Side-chain changes in a minibinder against a DUF2020 domain-containing protein

The starting design was a 73-residue minibinder modelled against a DUF2020 domain-containing protein from Micromonosporaceae.

Target sequence, possibly one domain of the protein: MRTRFCVIGAGLLLLTACEAQAGAIPAGPAPVVADVPASAAGGACHLLDYDVIEQATGARFDVAVATRREQTYTCLVRARAASRPDLVLSATETSADVEIFTEDVVPRGAKPVKGLGKAGYRLAVPAASGQGPGVEVGWLSGNGRLLTLRYTLGTGQDAAAELSTRLVTLAQRVDAAAV

Starting binder sequence: MSIRVEIKRRDEDDGFYQYRATFDDDDDEFEGSIPFPDDDDDEELVELVRDLVERLLELYGGEFEVLEIEIRD

Predicted complex (target, then binder):
Amino acid sequence: MRTRFCVIGAGLLLLTACEAQAGAIPAGPAPVVADVPASAAGGACHLLDYDVIEQATGARFDVAVATRREQTYTCLVRARAASRPDLVLSATETSADVEIFTEDVVPRGAKPVKGLGKAGYRLAVPAASGQGPGVEVGWLSGNGRLLTLRYTLGTGQDAAAELSTRLVTLAQRVDAAAV
Amino acid sequence: MSIRVEIKRRDEDDGFYQYRATFDDDDDEFEGSIPFPDDDDDEELVELVRDLVERLLELYGGEFEVLEIEIRD
Repeated sequence: MRTRFCVIGAGLLLLTACEAQAGAIPAGPAPVVADVPASAAGGACHLLDYDVIEQATGARFDVAVATRREQTYTCLVRARAASRPDLVLSATETSADVEIFTEDVVPRGAKPVKGLGKAGYRLAVPAASGQGPGVEVGWLSGNGRLLTLRYTLGTGQDAAAELSTRLVTLAQRVDAAAV
Repeated sequence: MSIRVEIKRRDEDDGFYQYRATFDDDDDEFEGSIPFPDDDDDEELVELVRDLVERLLELYGGEFEVLEIEIRD
């Protein structure tokens, strides 16, 4: 039952009181990180776009952190209010060819992915202590980088059946941006 | 293994922080940037940075405990 007491004619007078009550409530959220794009963090975060991620995964992220260690650039994105789900992109400069990638980099249990760089894989990541399940997509780009995307859910959550396919689509968008 | 994290504002930009995580007496470290709007709630910033750093450390493997997070002006 949707009874909107403030909508009925007495609502104009109640709207005045509601407006006084609403006037006492802080006007809208005061976002701390809102409107800052992921790319503003620099590094690998240049390859990520919050709108594109939301279109692919259904998750709206608004916090990014970029880091670098040696030849690996990493971007972690999540919602400020919740630590999971999160998305991690790593990009590593590499001289590996397709043979080395396939034999030495691709994890056990991964399935091949076509149409993603020179070679790619997807992997269901099982839940572990303190973490929910996830999906990893990894690939060797045409310009000498090893890239991985990992989307991780919260403890007790289940990965949607289509998450793997959607993450491959996101990886293809990321690979196109990495040119 | 114990980790110390320093957070400071980037020199030229409001709403952006740099962090550096250092392992015990090891020279190993990693650093990065966090877009975080300028505000006065240091506790929220510290908590967020702790969560982000701990997540990144899990990706590198091993067992870590963040002992200290310090904001420097």

The binder's third strand paired with a target strand, making backbone hydrogen bonds to target A66 and R68. Its first helix laid leucines across the target's sheet at V63, V65, L76 and V88. Around this patch, acidic binder residues met target arginines, and binder R55 formed a salt bridge with target D86.

All structures and outcomes were computed, and nothing was measured in a laboratory. Each candidate was made from, and compared with, the current lead, initially the starting design. Residues belong to the binder unless assigned to the target.

1. F30W/D39T left predicted binding about the same and was not kept. On the third strand, F30 had rested against target T67 and R69, whereas the bulkier tryptophan only grazed target T67, suggesting that this packing was dispensable. Loop position 39 had no steady target contact in either form.

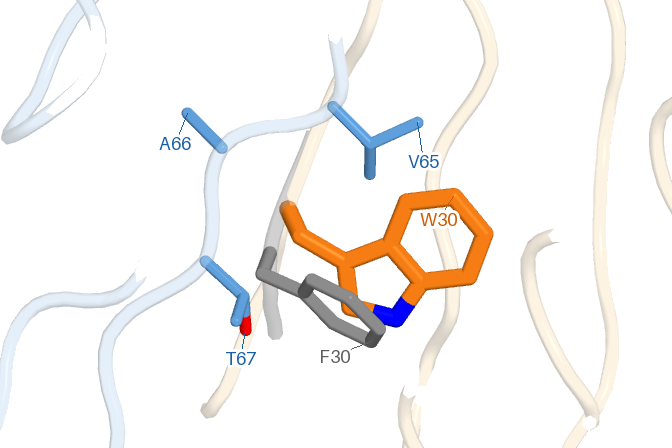
F30W near target V65, A66 and T67, with the old binder laid onto the new pose, the old side chain gray, the new one orange and target residues blue. In every panel, a dashed line is a polar contact in that particular model; some don't hold up in repeat predictions, and the text doesn't count them.

2. Y19H/P37G was neither favored nor disfavored by the calculation, and the current lead stayed. Histidine on the second strand lay against target V65 as tyrosine had, while glycine gave up the loop's contact with target V33. The binder shifted, gaining backbone hydrogen bonds but losing the salt bridge from E44 to target R80, so the effects may have cancelled.

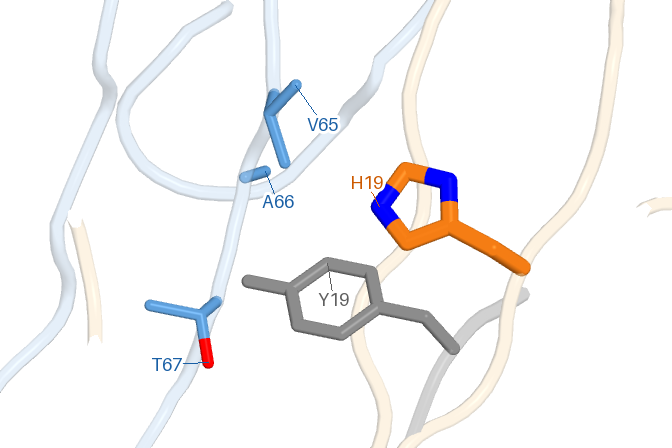
Y19H beside target V65, A66 and T67.

3. R55F/L59F was predicted to bind more weakly and was dropped. Both phenylalanines reached from the helix to the target's sheet, and the pose moved. However, position 55 lost its salt bridge with target D86 and its hydrogen bonds to target Q131 and T152. A nonpolar ring against that aspartate was a plausible cost, although L59F may have contributed.

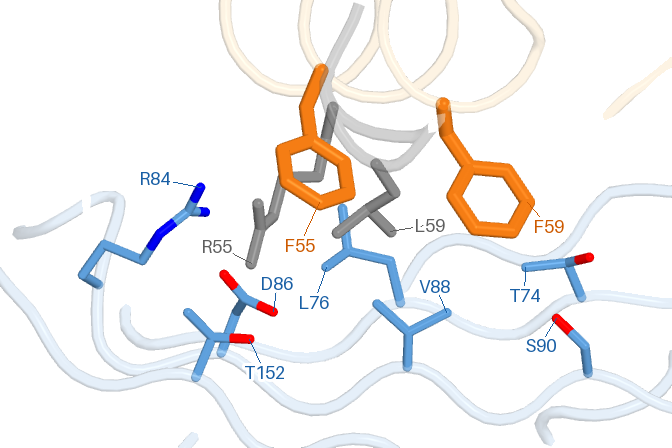
R55F/L59F among target T74, L76, R84, D86, V88, S90 and T152.

4. Y19L/L59I made no clear difference to the prediction and was set aside. L19 still touched target V65, and I59 still touched target V88. These valines apparently accepted hydrophobic partners of more than one shape.

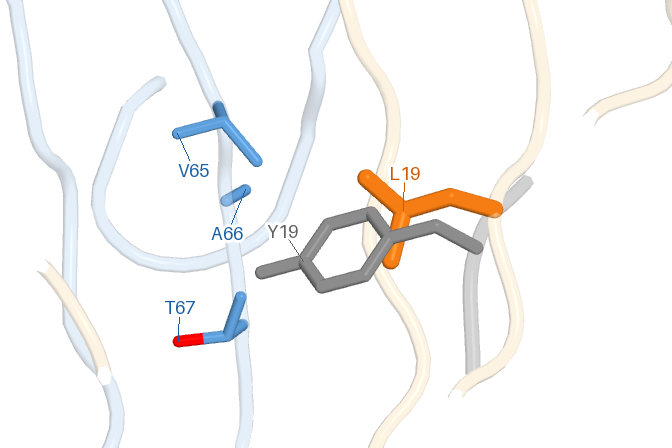
Y19L with target V65, A66 and T67.

5. D28N/E44G came out level with the current lead in the calculation and did not replace it. Strand residue 28 lost its salt bridge with target R69, and helix residue 44 lost its own with target R80. The binder settled into a new pose with added backbone hydrogen bonds along the paired strands, which may have compensated.

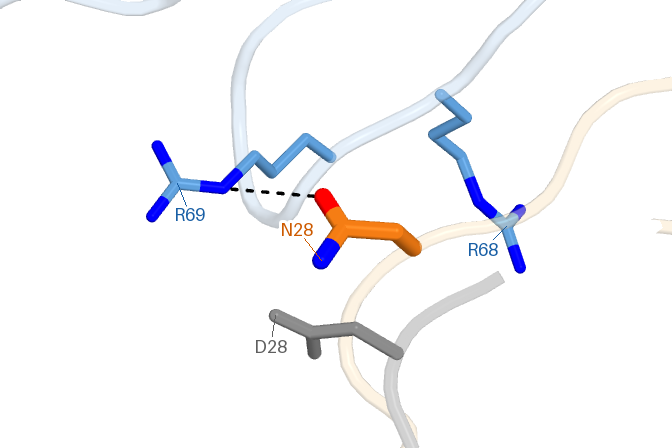
D28N near target R68 and R69, with the old binder laid onto the new pose.

6. R55I/L56E brought a large predicted loss and was discarded. Isoleucine kept contact with target L76 but could not pair with target D86. Next along the helix, L56 had covered target V65, T67 and L76, while glutamate engaged only the threonine. Its new hydrogen bond there probably did not repay the cost of placing a charge in nonpolar surroundings, though the two changes were not separated.

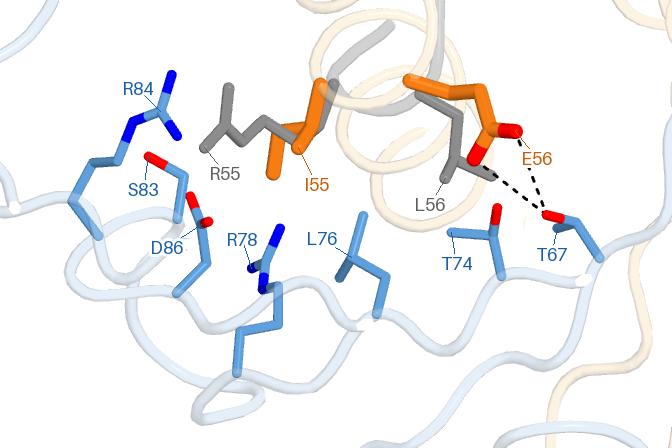
R55I/L56E among target T67, T74, L76, R78, S83, R84 and D86.

7. P35V/Y60F was predicted to bind more tightly and became the current lead. Proline lacks the backbone NH used in strand pairing. In a shifted pose, V35 formed a backbone hydrogen bond with target A64, kept the contacts with target V36 and A41, and also reached target A40. On the helix, F60 leaned on target R69, which tyrosine had only brushed, and elsewhere Y19 gained a hydrogen bond to target T67. Extended strand pairing was a likely explanation, but neither change was tested alone.

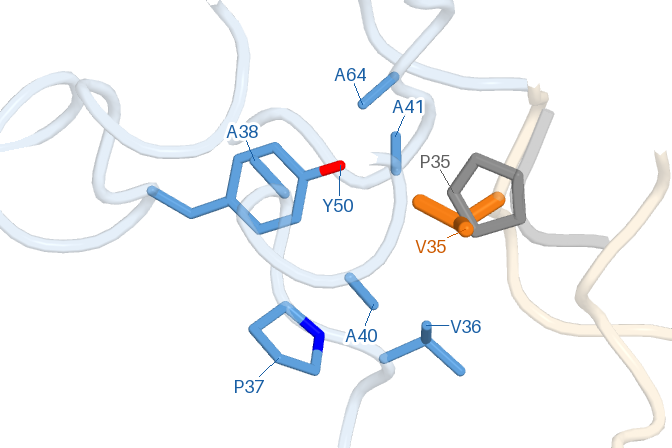
P35V with target V36, P37, A38, A40, A41, Y50 and A64.

8. E31M/G62I was favored by the calculation and was carried forward on top of P35V/Y60F. Strand position 31 made the same backbone hydrogen bond to target T67 before and after. In a loop, I62 came just within reach of target R69, where glycine had made no steady contact. The contacts did not explain the gain.

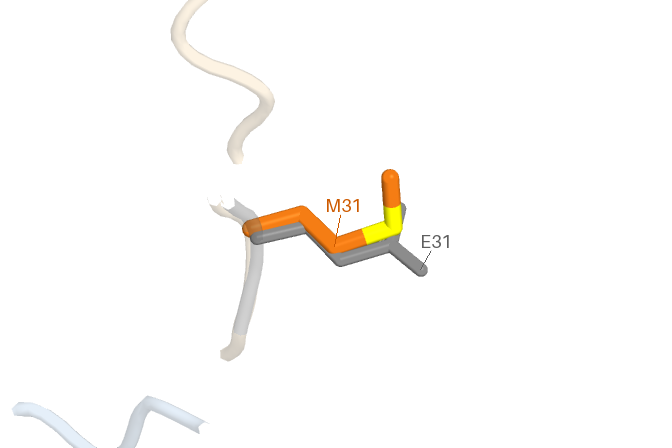
E31M, with no target residue close enough to be drawn.

9. G32L/S33T was strongly disfavored by the calculation and was not adopted. T33 preserved the serine's backbone pairing with target A66 and its contact with target A41. Leucine put a side chain against target T67 where glycine had none. Meanwhile, Y19 lost its hold on target V65 and T67, and D28 lost its salt bridge with target R69. This suggested crowding at position 32.

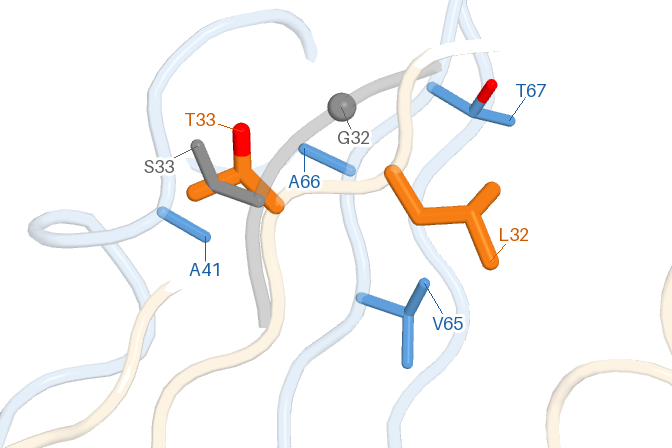
G32L/S33T beside target A41, V65, A66 and T67.

10. F30L/L56R was predicted to bind far more weakly, so the current lead stood. L30 sat more closely against target T67 and R69 than phenylalanine had. R56, however, gave up the leucine's packing against target T67 and L76 and only skimmed the surface. Together with candidate 6, this suggested that position 56 suited neither sign of charge.

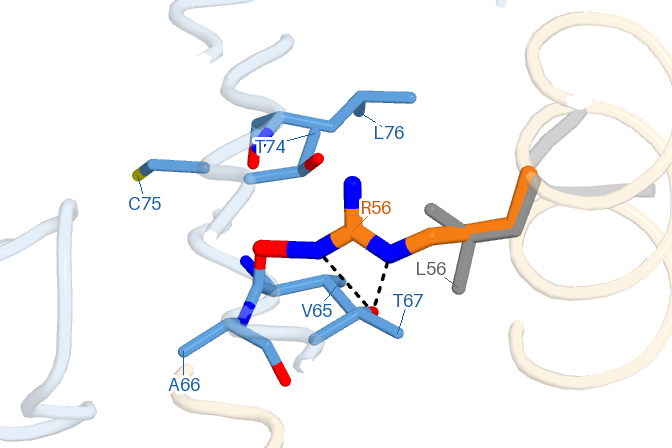
L56R near target V65, A66, T67, T74, C75 and L76.

11. E29W/R55N was expected to hurt binding and was left behind. Strand position 29 was only marginally in contact with either residue. The short, neutral N55 lost the arginine's salt bridge with target D86, its hydrogen bond to target T152 and its close fit against target L76, making it the likelier cause.

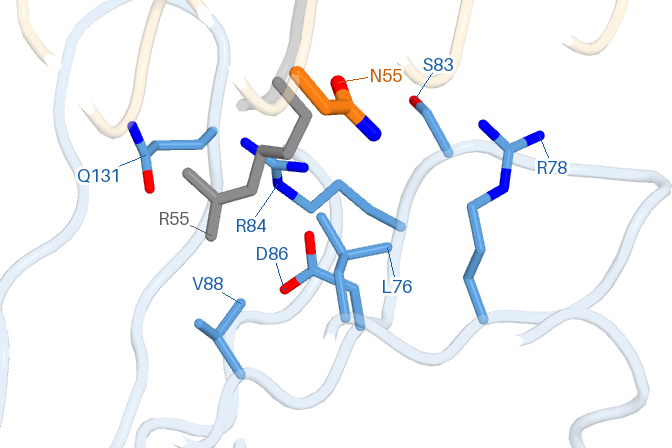
R55N among target L76, R78, S83, R84, D86, V88 and Q131.

12. With S33T/D39E, predicted binding was essentially unchanged, and the current lead was retained. T33 again reproduced the serine's contacts. E39 preserved the salt bridge that D39 by now made with target R80, although E44 lost its own. The tolerance of threonine here pointed to G32L as the main problem in candidate 9.

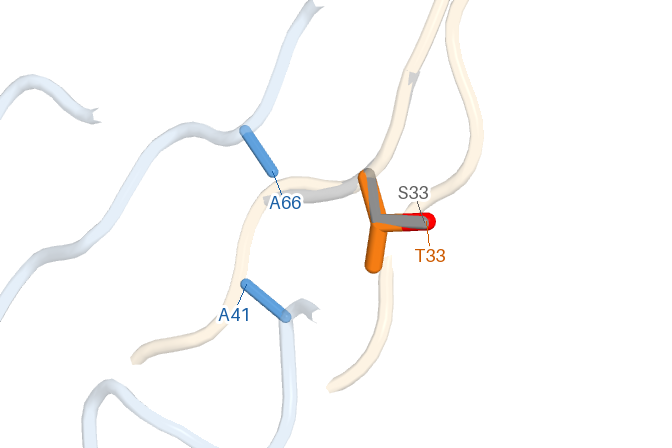
S33T with target A41 and A66.

13. G32E/L59V gave a large predicted loss and was rejected. V59 maintained the helix contact with target V88. E32 pressed against target T67 and hydrogen-bonded to it, while Y19 and M31 lost their hydrogen bonds to that residue. Both a nonpolar and an acidic replacement for G32 had now accompanied large losses, which implied a lack of room.

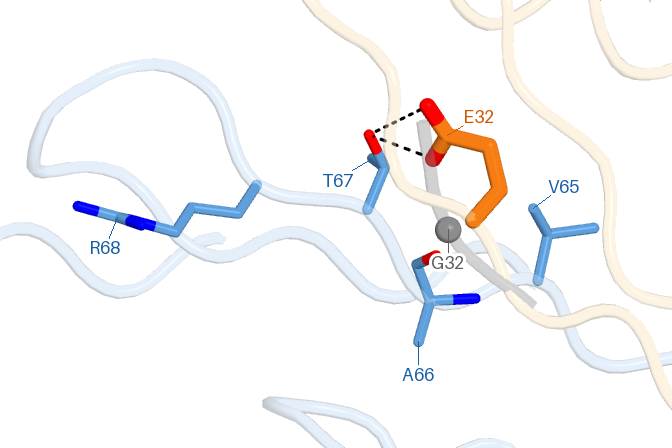
G32E beside target V65, A66, T67 and R68.

14. F16Y/S33T was expected neither to help nor to hurt and was not carried forward. On the second strand, tyrosine made fuller contact with target A40 than phenylalanine had, and T33 behaved as before. The extra packing apparently added little.

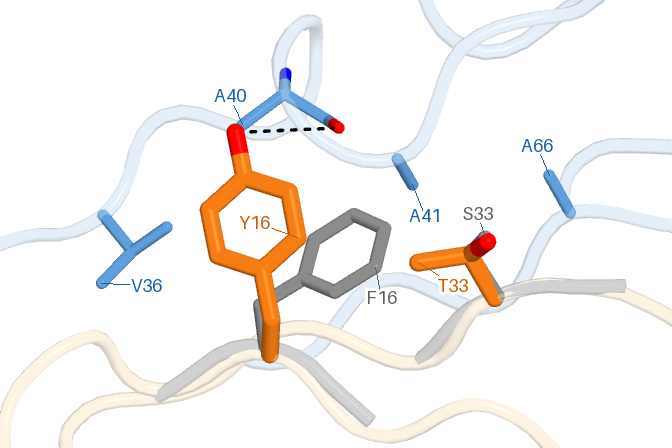
F16Y/S33T near target V36, A40, A41 and A66.

15. S33E/R55K was neutral in the calculation, leaving the current lead in place. E33 lost contact with target A41 but kept its backbone pairing with target A66. K55 retained the salt bridge with target D86 and the packing against target L76, without the hydrogen bond to target T152. Set beside the uncharged replacements, lysine suggested that a long, positive side chain was what mattered.

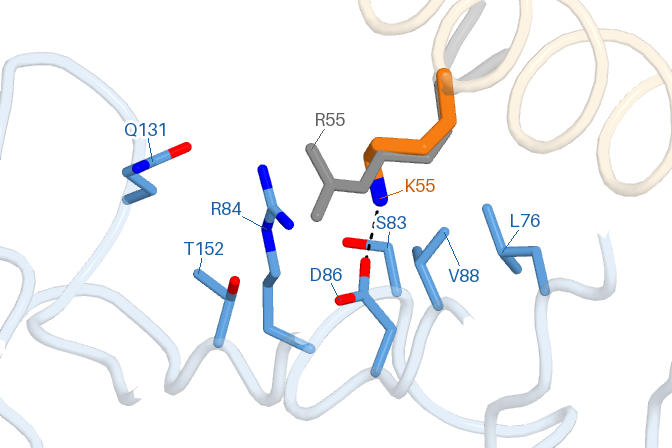
R55K among target L76, S83, R84, D86, V88, Q131 and T152.

16. D14G/L48F produced no clear predicted gain or loss and was not kept. Loop position 14 lost only a glancing contact with target V36. On the helix, F48 lay against target V63 and R80, where leucine had made little contact. Losses elsewhere, including those of M31 and L56 with target T67, may have offset this.

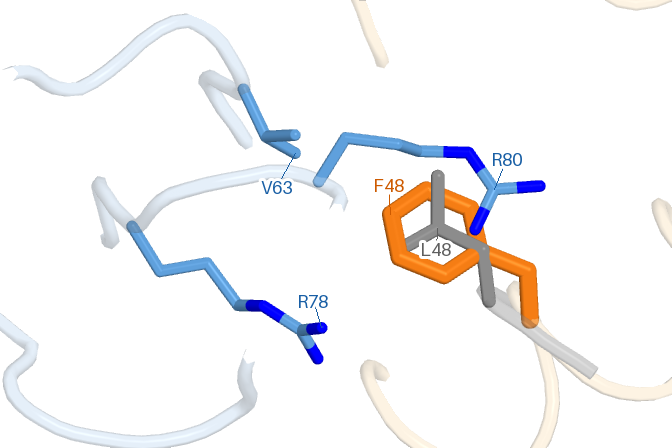
L48F with target V63, R78 and R80.

The best design overall was candidate 8, carrying P35V/Y60F and E31M/G62I. It was predicted to bind far more tightly than the starting design, and its interface was modelled with confidence.

Final binder sequence: MSIRVEIKRRDEDDGFYQYRATFDDDDDEFMGSIVFPDDDDDEELVELVRDLVERLLELFGIEFEVLEIEIRD

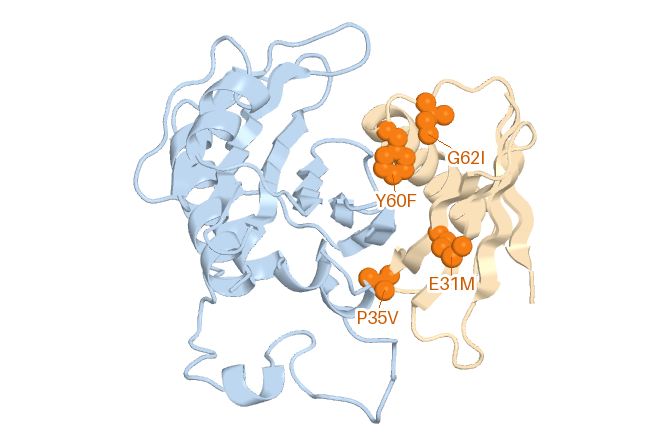
The final complex, with the target pale blue, the binder pale orange and the side chains that differ from the start as orange spheres.

The predictions favored a binder that paired one strand with the target's strand around A64 to T67 and covered the adjoining sheet with a helix. Because changes came in pairs, the preferences at single positions remained inferences. On the strand, these were glycine at 32 and valine at 35, which offered both a backbone NH and a compact nonpolar side chain. Position 33 paired through its backbone and accepted serine, threonine or glutamate. M31, F60 and I62 belonged to favored candidates, but their separate contributions were unresolved.

On the helix, the favored design placed L52 and L56 over target V63, V65 and L76, an aliphatic residue at 59 against target V88, and a long positive side chain at 55 beside target D86, where lysine served about as well as arginine. Acidic residues faced the surrounding target arginines, although the salt bridges from 28 and 44 appeared dispensable in the starting design. The calculations argued against adding bulk at 32, placing a charge at 56 or removing the positive charge at 55.